User: The target is a bacterial VOC family protein: MIHSSTLKPQAVKFVLMASDMDRAVAFYRDVLGFDESFTTPHWSELRFGDAVLGLHGGGDGSRAQTGLSIQYGDVAQAYAAALVAGATPIQVPEQREGEPIILATLADTEGNVIMFTQYVG

The starting antibody Fv, numbered sequentially along each chain, is: VH: EVQLVESGGGLVKPGGSLRLSCAASGFTISDYSMHWVRQAPGKGLEWVSSIYGRGDAIYYADSVKGRFTISRDNSGNSLFLQMNSLRVEDTAVYYCARGAYEIDGGKFSYYLENWGQGTLVTVSS VL: QSVLTQTPSASGTPGQRVTISCSGSRSLIGSNPVYWFQQFPGAAPQLLIYRYDERASGVPARFSGSKSDTSASLAISGLRSEDEAHYYCAAFESTKLQTVFGGGTKVTVL

A model of the two together, with the target as the first chain:
């Protein structure tokens, strides 16, 4: 039995705050590997496949949890690249006991708290 | 043009302190990862300490941890190394260096691109 | 602790090819691009090669680099008297956010 809503999403977007929009776009495009769709001072979009990352202007740089998780083939490399490019370390890459995942946590250049993961199973 | 000039070296007795400075020109020091590397007389290069990115990630070699402190003064465009509890084995030329990174084809690379001339620290009784 | 091991010395006559080796673990050299420094007596190190085989600005084409999973090499073809120096390999160890240096190779021109 399938009882589906007649509502059909056209997109799902992860929204992050940016205090310096050009810096935020450059970080996600050039360091984290997203494809830039467009940039304006108030709203920018980047993508990876069907995933959409929205950057909202007017951020104050304060640290905020986002729930964004980005999976890489080599989380140590991604974490190091992020840190040299201006991110703030929160949790170094570490495999949780009993899980096939290495997990790291950091704040981006704008204060957004994000996770990096690597599947190792 | 990127330039790094170290100063503050000299002769000090074991247990003493020195503060090294590295004056940067041609770039804004707070925008880059910065490093201290030392070289004992007649020996190879040894990494000492790093301050990455915007300054929130600071790392030390085990041999200096707890005794040395890296810092930056953004208004003076300078990097510092405060060295306490100095030992004879800390005798070296100390270099500051600026890191450079590239991400190409998904591959991250990082290297110490620009170096100062060094400043000599001699720890001797 | 991660280690890069270099041959301690190498020599040649002018015009010869000299090769310097740098070895380390797969997790260090295989995952992290190796770069090379040239250091003349009394001078600071200068970047020579980065990203395995890319020459820094102003470095002559007779300098070349290569890499395998556990080793990197620097070659000097057409050796000249001004190439007499110490040469160091290095890698940035991403897992520890530290630079690891080799012990250095003294190149002597006979």
């Amino acid at each position: 039995m399938i009882h589906s809503s007649t509502l059909k999403p056209q997109a799902v977007k992860f929204v992050l705050m940016a205090s310096d929009m050009d810096r935020a776009v450059a970080f996600y495009r050039d360091v984290l590997g997203f494809d830039e769709s467009f940039t304006t001072p108030h709203w920018s979009e980047l993508r990876f496949g069907d995933a959409v990352l929205g950057l909202h202007g007017g951020g104050d740089g304060s640290r905020a949890q986002t729930g964004l998780s980005i999976q890489y083939g080599d989380v140590a490399q991604a974490y190091a690249a992020a840190l040299v490019a201006g991110a703030t370390p929160i949790q170094v890459p570490e495999q949780r006991e009993g899980e096939p995942i290495i997990l790291a946590t950091l704040a981006d250049t704008e204060g957004n708290v994000i996770m990096f993961t690597q599947y190792v199973g | 043009e990127v330039q790094l000039v170290e100063s503050g070296g000299g002769l000090v007795k074991p247990g003493g302190s020195l503060r090294l400075s590295c004056a940067a020109s041609g770039f804004t020091i707070s925008d880059y990862s910065m490093h201290w590397v030392r070289q004992a007389p007649g020996k190879g290069l040894e990494w000492v300490s790093s301050i990455y990115g915007r300054g929130d990630a600071i790392y030390y070699a085990d041999s200096v941890k707890g005794r040395f402190t890296i810092s930056r003064d953004n208004s003076g465009n300078s990097l510092f190394l405060q060295m306490n509890s100095l030992r004879v084995e800390d005798t070296a030329v100390y270099y500051c260096a600026r890191g450079a990174y590239e991400i190409d084809g998904g591959k991250f690379s990082y290297y110490l691109e620009n170096w100062g001339q060094g400043t000599l620290v001699t720890v001797s009784s | 602790q991660s280690v890069l091991t270099q041959t301690p010395s190498a020599s040649g006559t002018p015009g010869q090819r000299v090769t310097i080796s740098c070895s380390g673990s797969r997790s260090l050299i295989g995952s992290n691009p190796v770069y090379w420094f040239q250091q003349f007596p009394g001078a600071a190190p200068q970047l020579l090669i980065y990203r395995y085989d890319e020459r820094a600005s102003g470095v002559p084409a007779r300098f070349s680099g290569s890499k395998s999973d556990t080793s990197a090499s620097l070659a000097i073809s057409g050796l000249r008297s001004e190439d007499e120096a110490h040469y160091y390999c290095a890698a940035f160890e991403s897992t520890k956010l530290q630079t690891v240096f080799g012990g250095g190779t003294k190149v002597t021109v006979l």

Advisor: All structures and binding effects here are computed, and none has been tested experimentally.

User: What does LC Leu97Met do? That CDR-L3 leucine rests against the target's helical Ala80 and Leu83.

Advisor: It is predicted to impair binding severely. No reliable bound arrangement emerges, leaving the cause unclear.

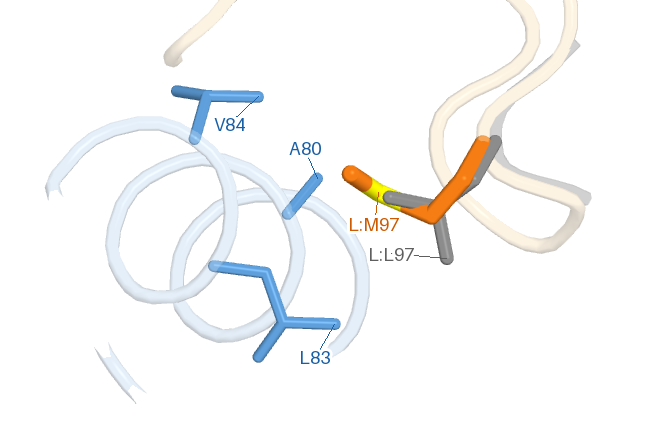
LC Leu97Met overlaid on the earlier pose near target Ala80, Leu83 and Val84, with the old side chain gray, the new orange and the target blue. The close-ups each come from a single predicted structure, whose polar contacts are dashed; the text follows the consensus of the predictions, so the two can differ.

User: What about HC Gly53Asp + HC Ala57Pro + HC Tyr110Asn + LC Ser94Gln? In order, the originals graze target Leu83, Val84 and Gly86; contact Leu83 and Pro89; contact Val84; and hydrogen-bond to Gln77.

Advisor: Predicted binding falls sharply. The complex is too uncertain to blame any one replacement.

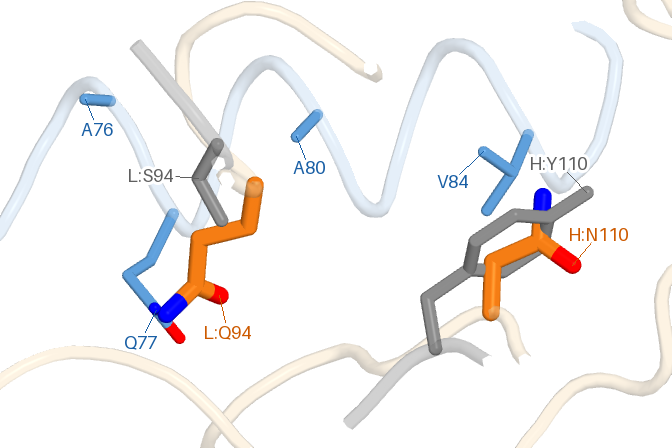
LC Ser94Gln and HC Tyr110Asn overlaid on the earlier pose beside target Gln77 and Val84.

User: And LC Ser94Val alone, at the serine bonded to target Gln77?

Advisor: This is predicted to improve binding and becomes the current lead. Valine lies against target Ala76 and Gln77, suggesting that nonpolar contact with this helix outweighs the lost hydrogen bond.

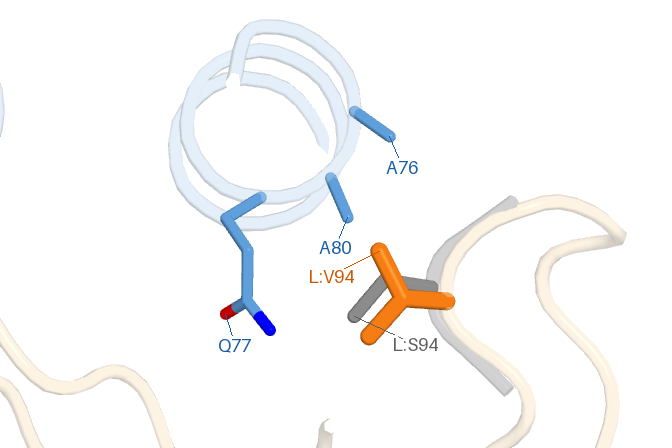
LC Ser94Val beside target Ala76, Gln77 and Ala80.

User: Next is HC Gly55Ser + HC Ala100Ile + LC Ser31Arg + LC Leu97Val. The glycine shares a backbone hydrogen bond with target Gly86, the alanine has no steady partner, the serine grazes Gln77, and the leucine contacts Ala80 and Leu83.

Advisor: The set is predicted to impair binding. HC Ser55 hydrogen-bonds to target Ala87's backbone and LC Arg31 forms a salt bridge with Asp74, but the Gly86 bond disappears and the shorter LC Val97 loses Ala80. Those losses may outweigh the gains.

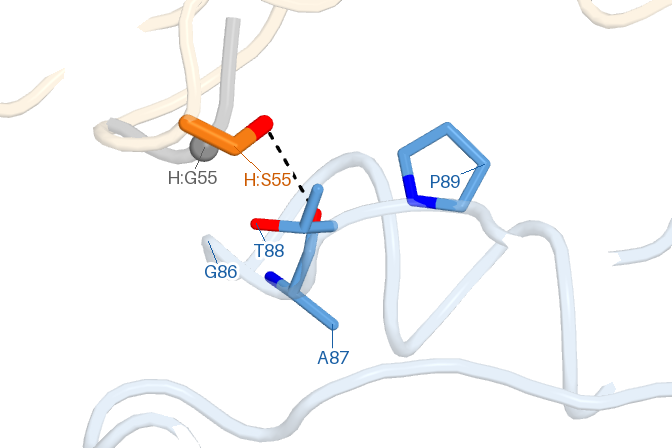
HC Gly55Ser beside target Gly86, Ala87, Thr88 and Pro89.

User: How about HC Ser33Leu + HC Tyr52Leu + HC Arg54Val + LC Phe92Ile? The serine brushes target Val84, the tyrosine presses on it, the arginine meets the like-charged Arg23, and the phenylalanine skims Ala80.

Advisor: A large loss of binding is predicted, with no dependable complex. Removing two aromatic rings near the helix may contribute.

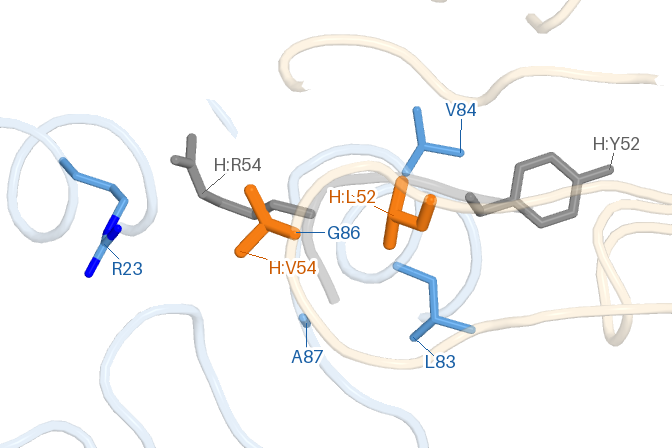
HC Tyr52Leu and HC Arg54Val near target Arg23, Leu83 and Val84.

User: And HC Tyr52His + HC Phe108His + HC Tyr110Glu + LC Leu97Met? All three aromatics touch target Val84, the phenylalanine also covers Ala80 and Ala81, and the leucine meets Ala80 and Leu83.

Advisor: This step is predicted to impair binding greatly. The antibody's placement is unresolved, though more polar side chains plausibly suit this hydrophobic patch poorly.

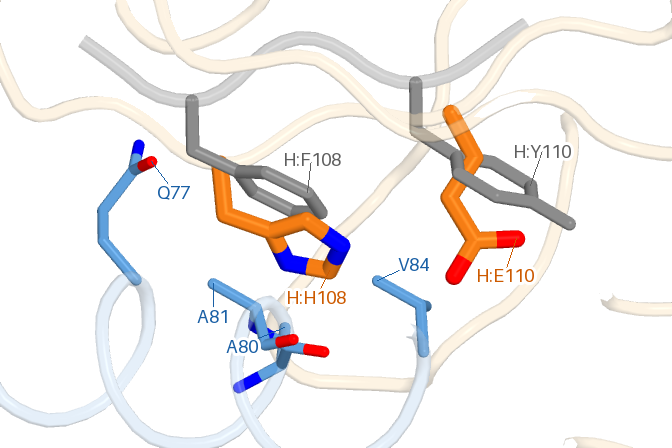
HC Phe108His and HC Tyr110Glu overlaid on the earlier pose near target Ala80, Ala81 and Val84.

User: What happens with HC Tyr32Ser + HC Gly53Arg + HC Arg54Tyr + HC Asp56Gly? The tyrosine and aspartate lack steady contacts, the glycine grazes target Leu83, Val84 and Gly86, and the arginine adjoins Arg23.

Advisor: Binding is predicted to improve, making this the current lead. In CDR-H2, HC Arg53 reaches target Ala85, while HC Tyr54 lies against Arg23, Gly86 and Thr109. HC Ser33 also gains a hydrogen bond to target Val84's backbone, and LC Phe92 gains contact with that valine. Less charge repulsion and broader packing probably help, though individual contributions are unknown.

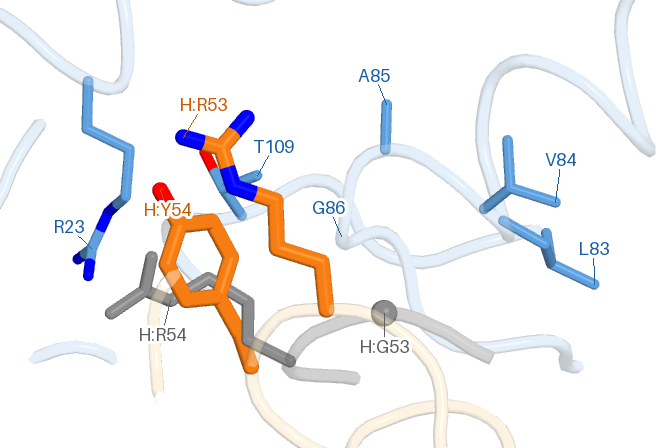
HC Arg54Tyr and HC Gly53Arg near target Arg23, Ala85, Gly86 and Thr109.

User: Then HC Arg53Gly + HC Tyr54Gln + HC Gly56Glu + HC Phe108Tyr? The first two hold those new contacts, the glycine skims target Ala87 through Pro89, and the phenylalanine covers Ala80, Ala81 and Val84.

Advisor: Predicted binding drops steeply, and no trustworthy pose remains. Giving up the CDR-H2 packing is one possible cause.

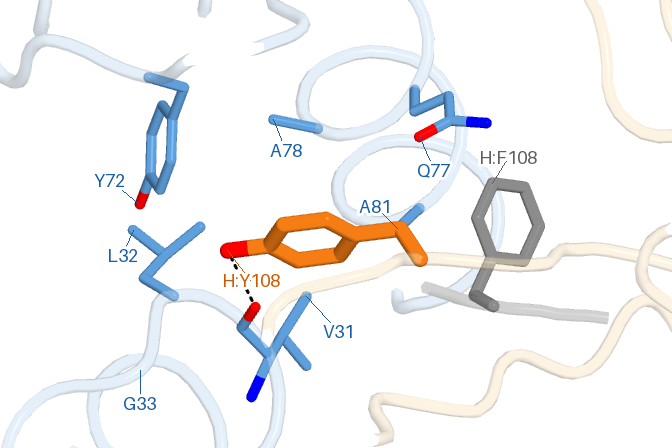
HC Phe108Tyr near target Val31, Gln77 and Ala81.

User: What of HC Tyr54Glu alone, where the ring touches target Arg23, Gly86 and Thr109?

Advisor: It is predicted to impair binding strongly. Despite its opposite charge, glutamate only grazes target Arg23, along with Gly86, and LC Ser31 loses its backbone hydrogen bond to target Gln77. The ring's broad surface apparently matters more than charge pairing.

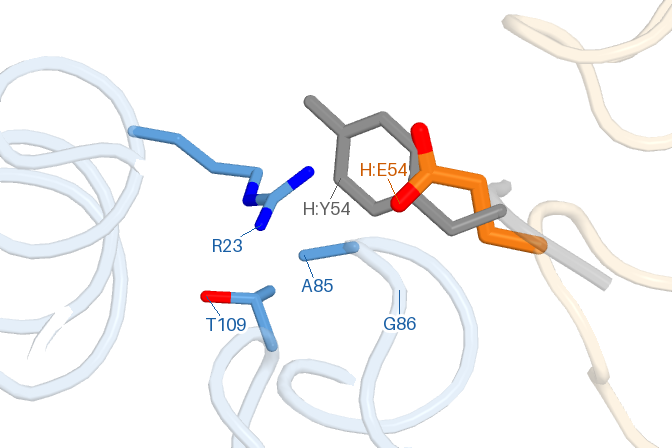
HC Tyr54Glu near target Arg23, Gly86 and Thr109.

User: And HC Ser33Met + HC Ala57Leu + HC Tyr101Phe + LC Phe92Val? Respectively, the originals bond to target Val84's backbone; contact Leu83 and Pro89; cover Val84 and Ala85; and touch Val84.

Advisor: The prediction is much weaker binding, without a credible complex. Disturbing three contacts with target Val84 at once may be responsible.

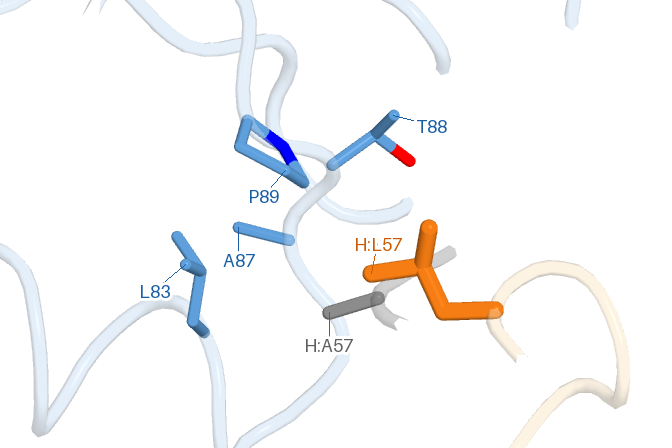
HC Ala57Leu near target Leu83 and Pro89.

User: How does HC Ser33Pro + HC Ala100Tyr + HC Asp104Ile + LC Leu97Met fare? The serine bonds to target Val84's backbone, the leucine contacts Ala80 and Leu83, and the others have no steady partner.

Advisor: Together they are predicted to improve binding and become the current lead. HC Pro33 only brushes target Val84, but HC Arg53 gains a backbone-to-backbone hydrogen bond with it. LC Met97 keeps leucine's contacts, so its earlier penalty seems to depend on context. HC Tyr100 and HC Ile104 make no lasting target contact and might act through CDR-H3's shape.

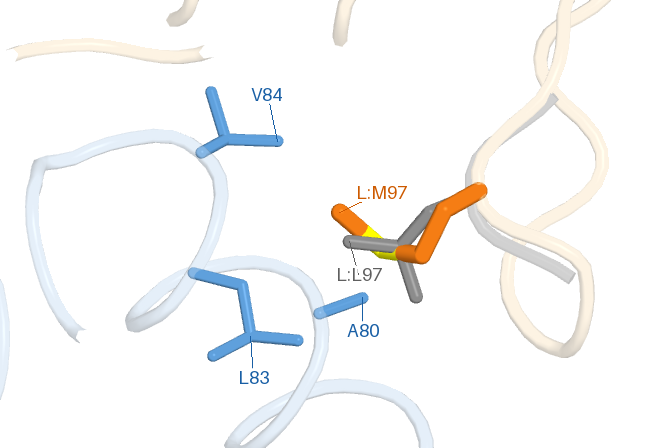
LC Leu97Met beside target Ala80, Leu83 and Val84.

User: What about HC Arg53Met + HC Tyr54Thr + HC Ala57Leu + HC Phe108Leu? In order, the originals engage target Val84 and Ala85; contact Arg23, Gly86 and Thr109; skim Leu83, Ala87 and Pro89; and cover Ala80, Ala81 and Val84.

Advisor: These are predicted to impair binding heavily. HC Leu57 packs more closely, and HC Leu108 keeps the ring's partners and adds a backbone bond to target Gln77. However, HC Met53 lacks the bond to target Val84 and HC Thr54 retains only Gly86, which are likely costs.

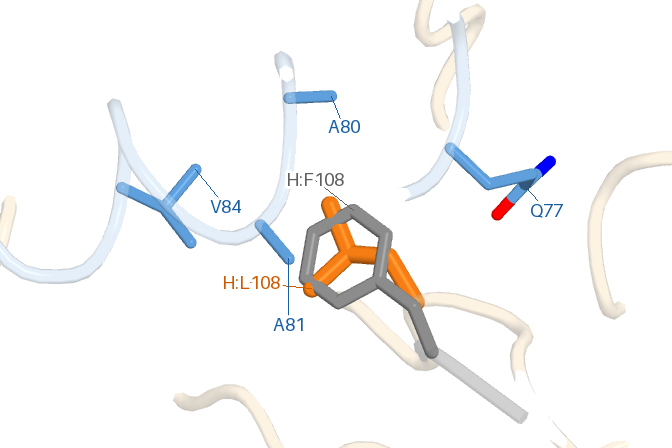
HC Phe108Leu beside target Gln77, Ala80, Ala81 and Val84.

User: And HC Tyr54Val + HC Ala57Arg + HC Phe108Leu + LC Ser31Gln? The HC originals have those same contacts, and the serine's backbone bonds to target Gln77.

Advisor: Again, predicted binding suffers greatly. LC Gln31 preserves that bond, HC Arg57 meets target Pro89, and HC Leu108 behaves as before. But HC Val54 merely grazes target Gly86, and HC Arg53's bond moves from target Val84 to Ala85. Losing the tyrosine is again a suspect.

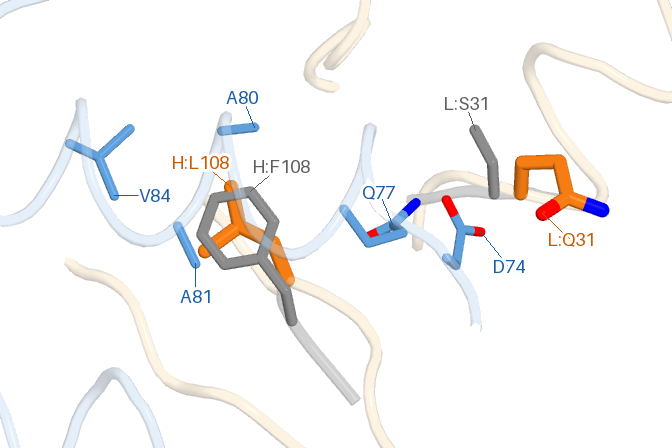
HC Phe108Leu and LC Ser31Gln near target Gln77, Ala80 and Val84.

User: What does HC Ala57Ser do, where alanine skims target Leu83, Ala87 and Pro89?

Advisor: It is predicted to leave binding essentially unchanged, so the current lead stays. Serine contacts target Pro89 and HC Gly56 gains a backbone bond to target Thr88, while HC Tyr54 loses target Gly86. These shifts may cancel.

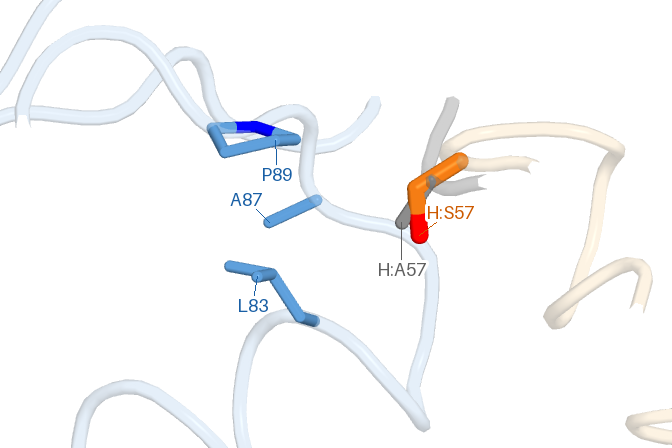
HC Ala57Ser beside target Leu83, Ala87 and Pro89.

User: Which design comes out best, and what does this target want?

Advisor: The lead from step 11, also carrying the replacements from steps 3 and 7, is predicted to bind far better than the start: VH: EVQLVESGGGLVKPGGSLRLSCAASGFTISDSPMHWVRQAPGKGLEWVSSIYRYGGAIYYADSVKGRFTISRDNSGNSLFLQMNSLRVEDTAVYYCARGYYEIIGGKFSYYLENWGQGTLVTVSS VL: QSVLTQTPSASGTPGQRVTISCSGSRSLIGSNPVYWFQQFPGAAPQLLIYRYDERASGVPARFSGSKSDTSASLAISGLRSEDEAHYYCAAFEVTKMQTVFGGGTKVTVL

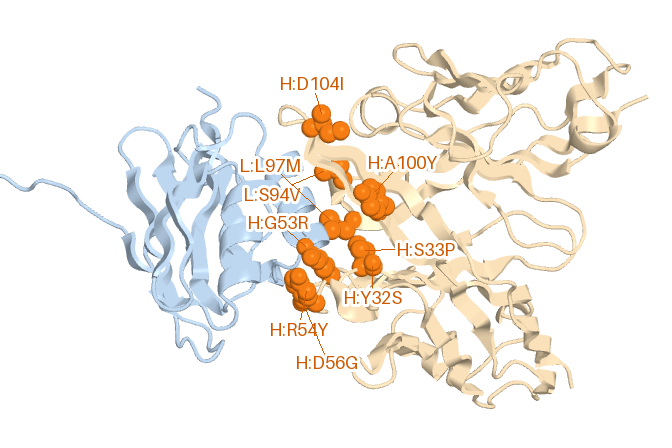
The final complex, with the target pale blue, the binder pale orange and side chains changed from the start as orange spheres.

The predictions favor hydrophobic coverage of the target helix around Val84, supplied by the aromatic HC Tyr52, HC Tyr101, HC Phe108, HC Tyr110 and LC Phe92. Nonpolar LC Val94 and LC Met97 extend it to target Ala76, Ala80 and Leu83, and HC Ile103 covers target Val31. Backbone hydrogen bonds link HC Arg53 to target Val84 and LC Ser31 to target Gln77.

Beside target Arg23, the predictions favor tyrosine at HC position 54 over charged or smaller side chains, while HC position 57 accepts alanine or serine. They discourage shrinking the aromatics around target Val84 or making them more polar, though that evidence comes only from combined replacements.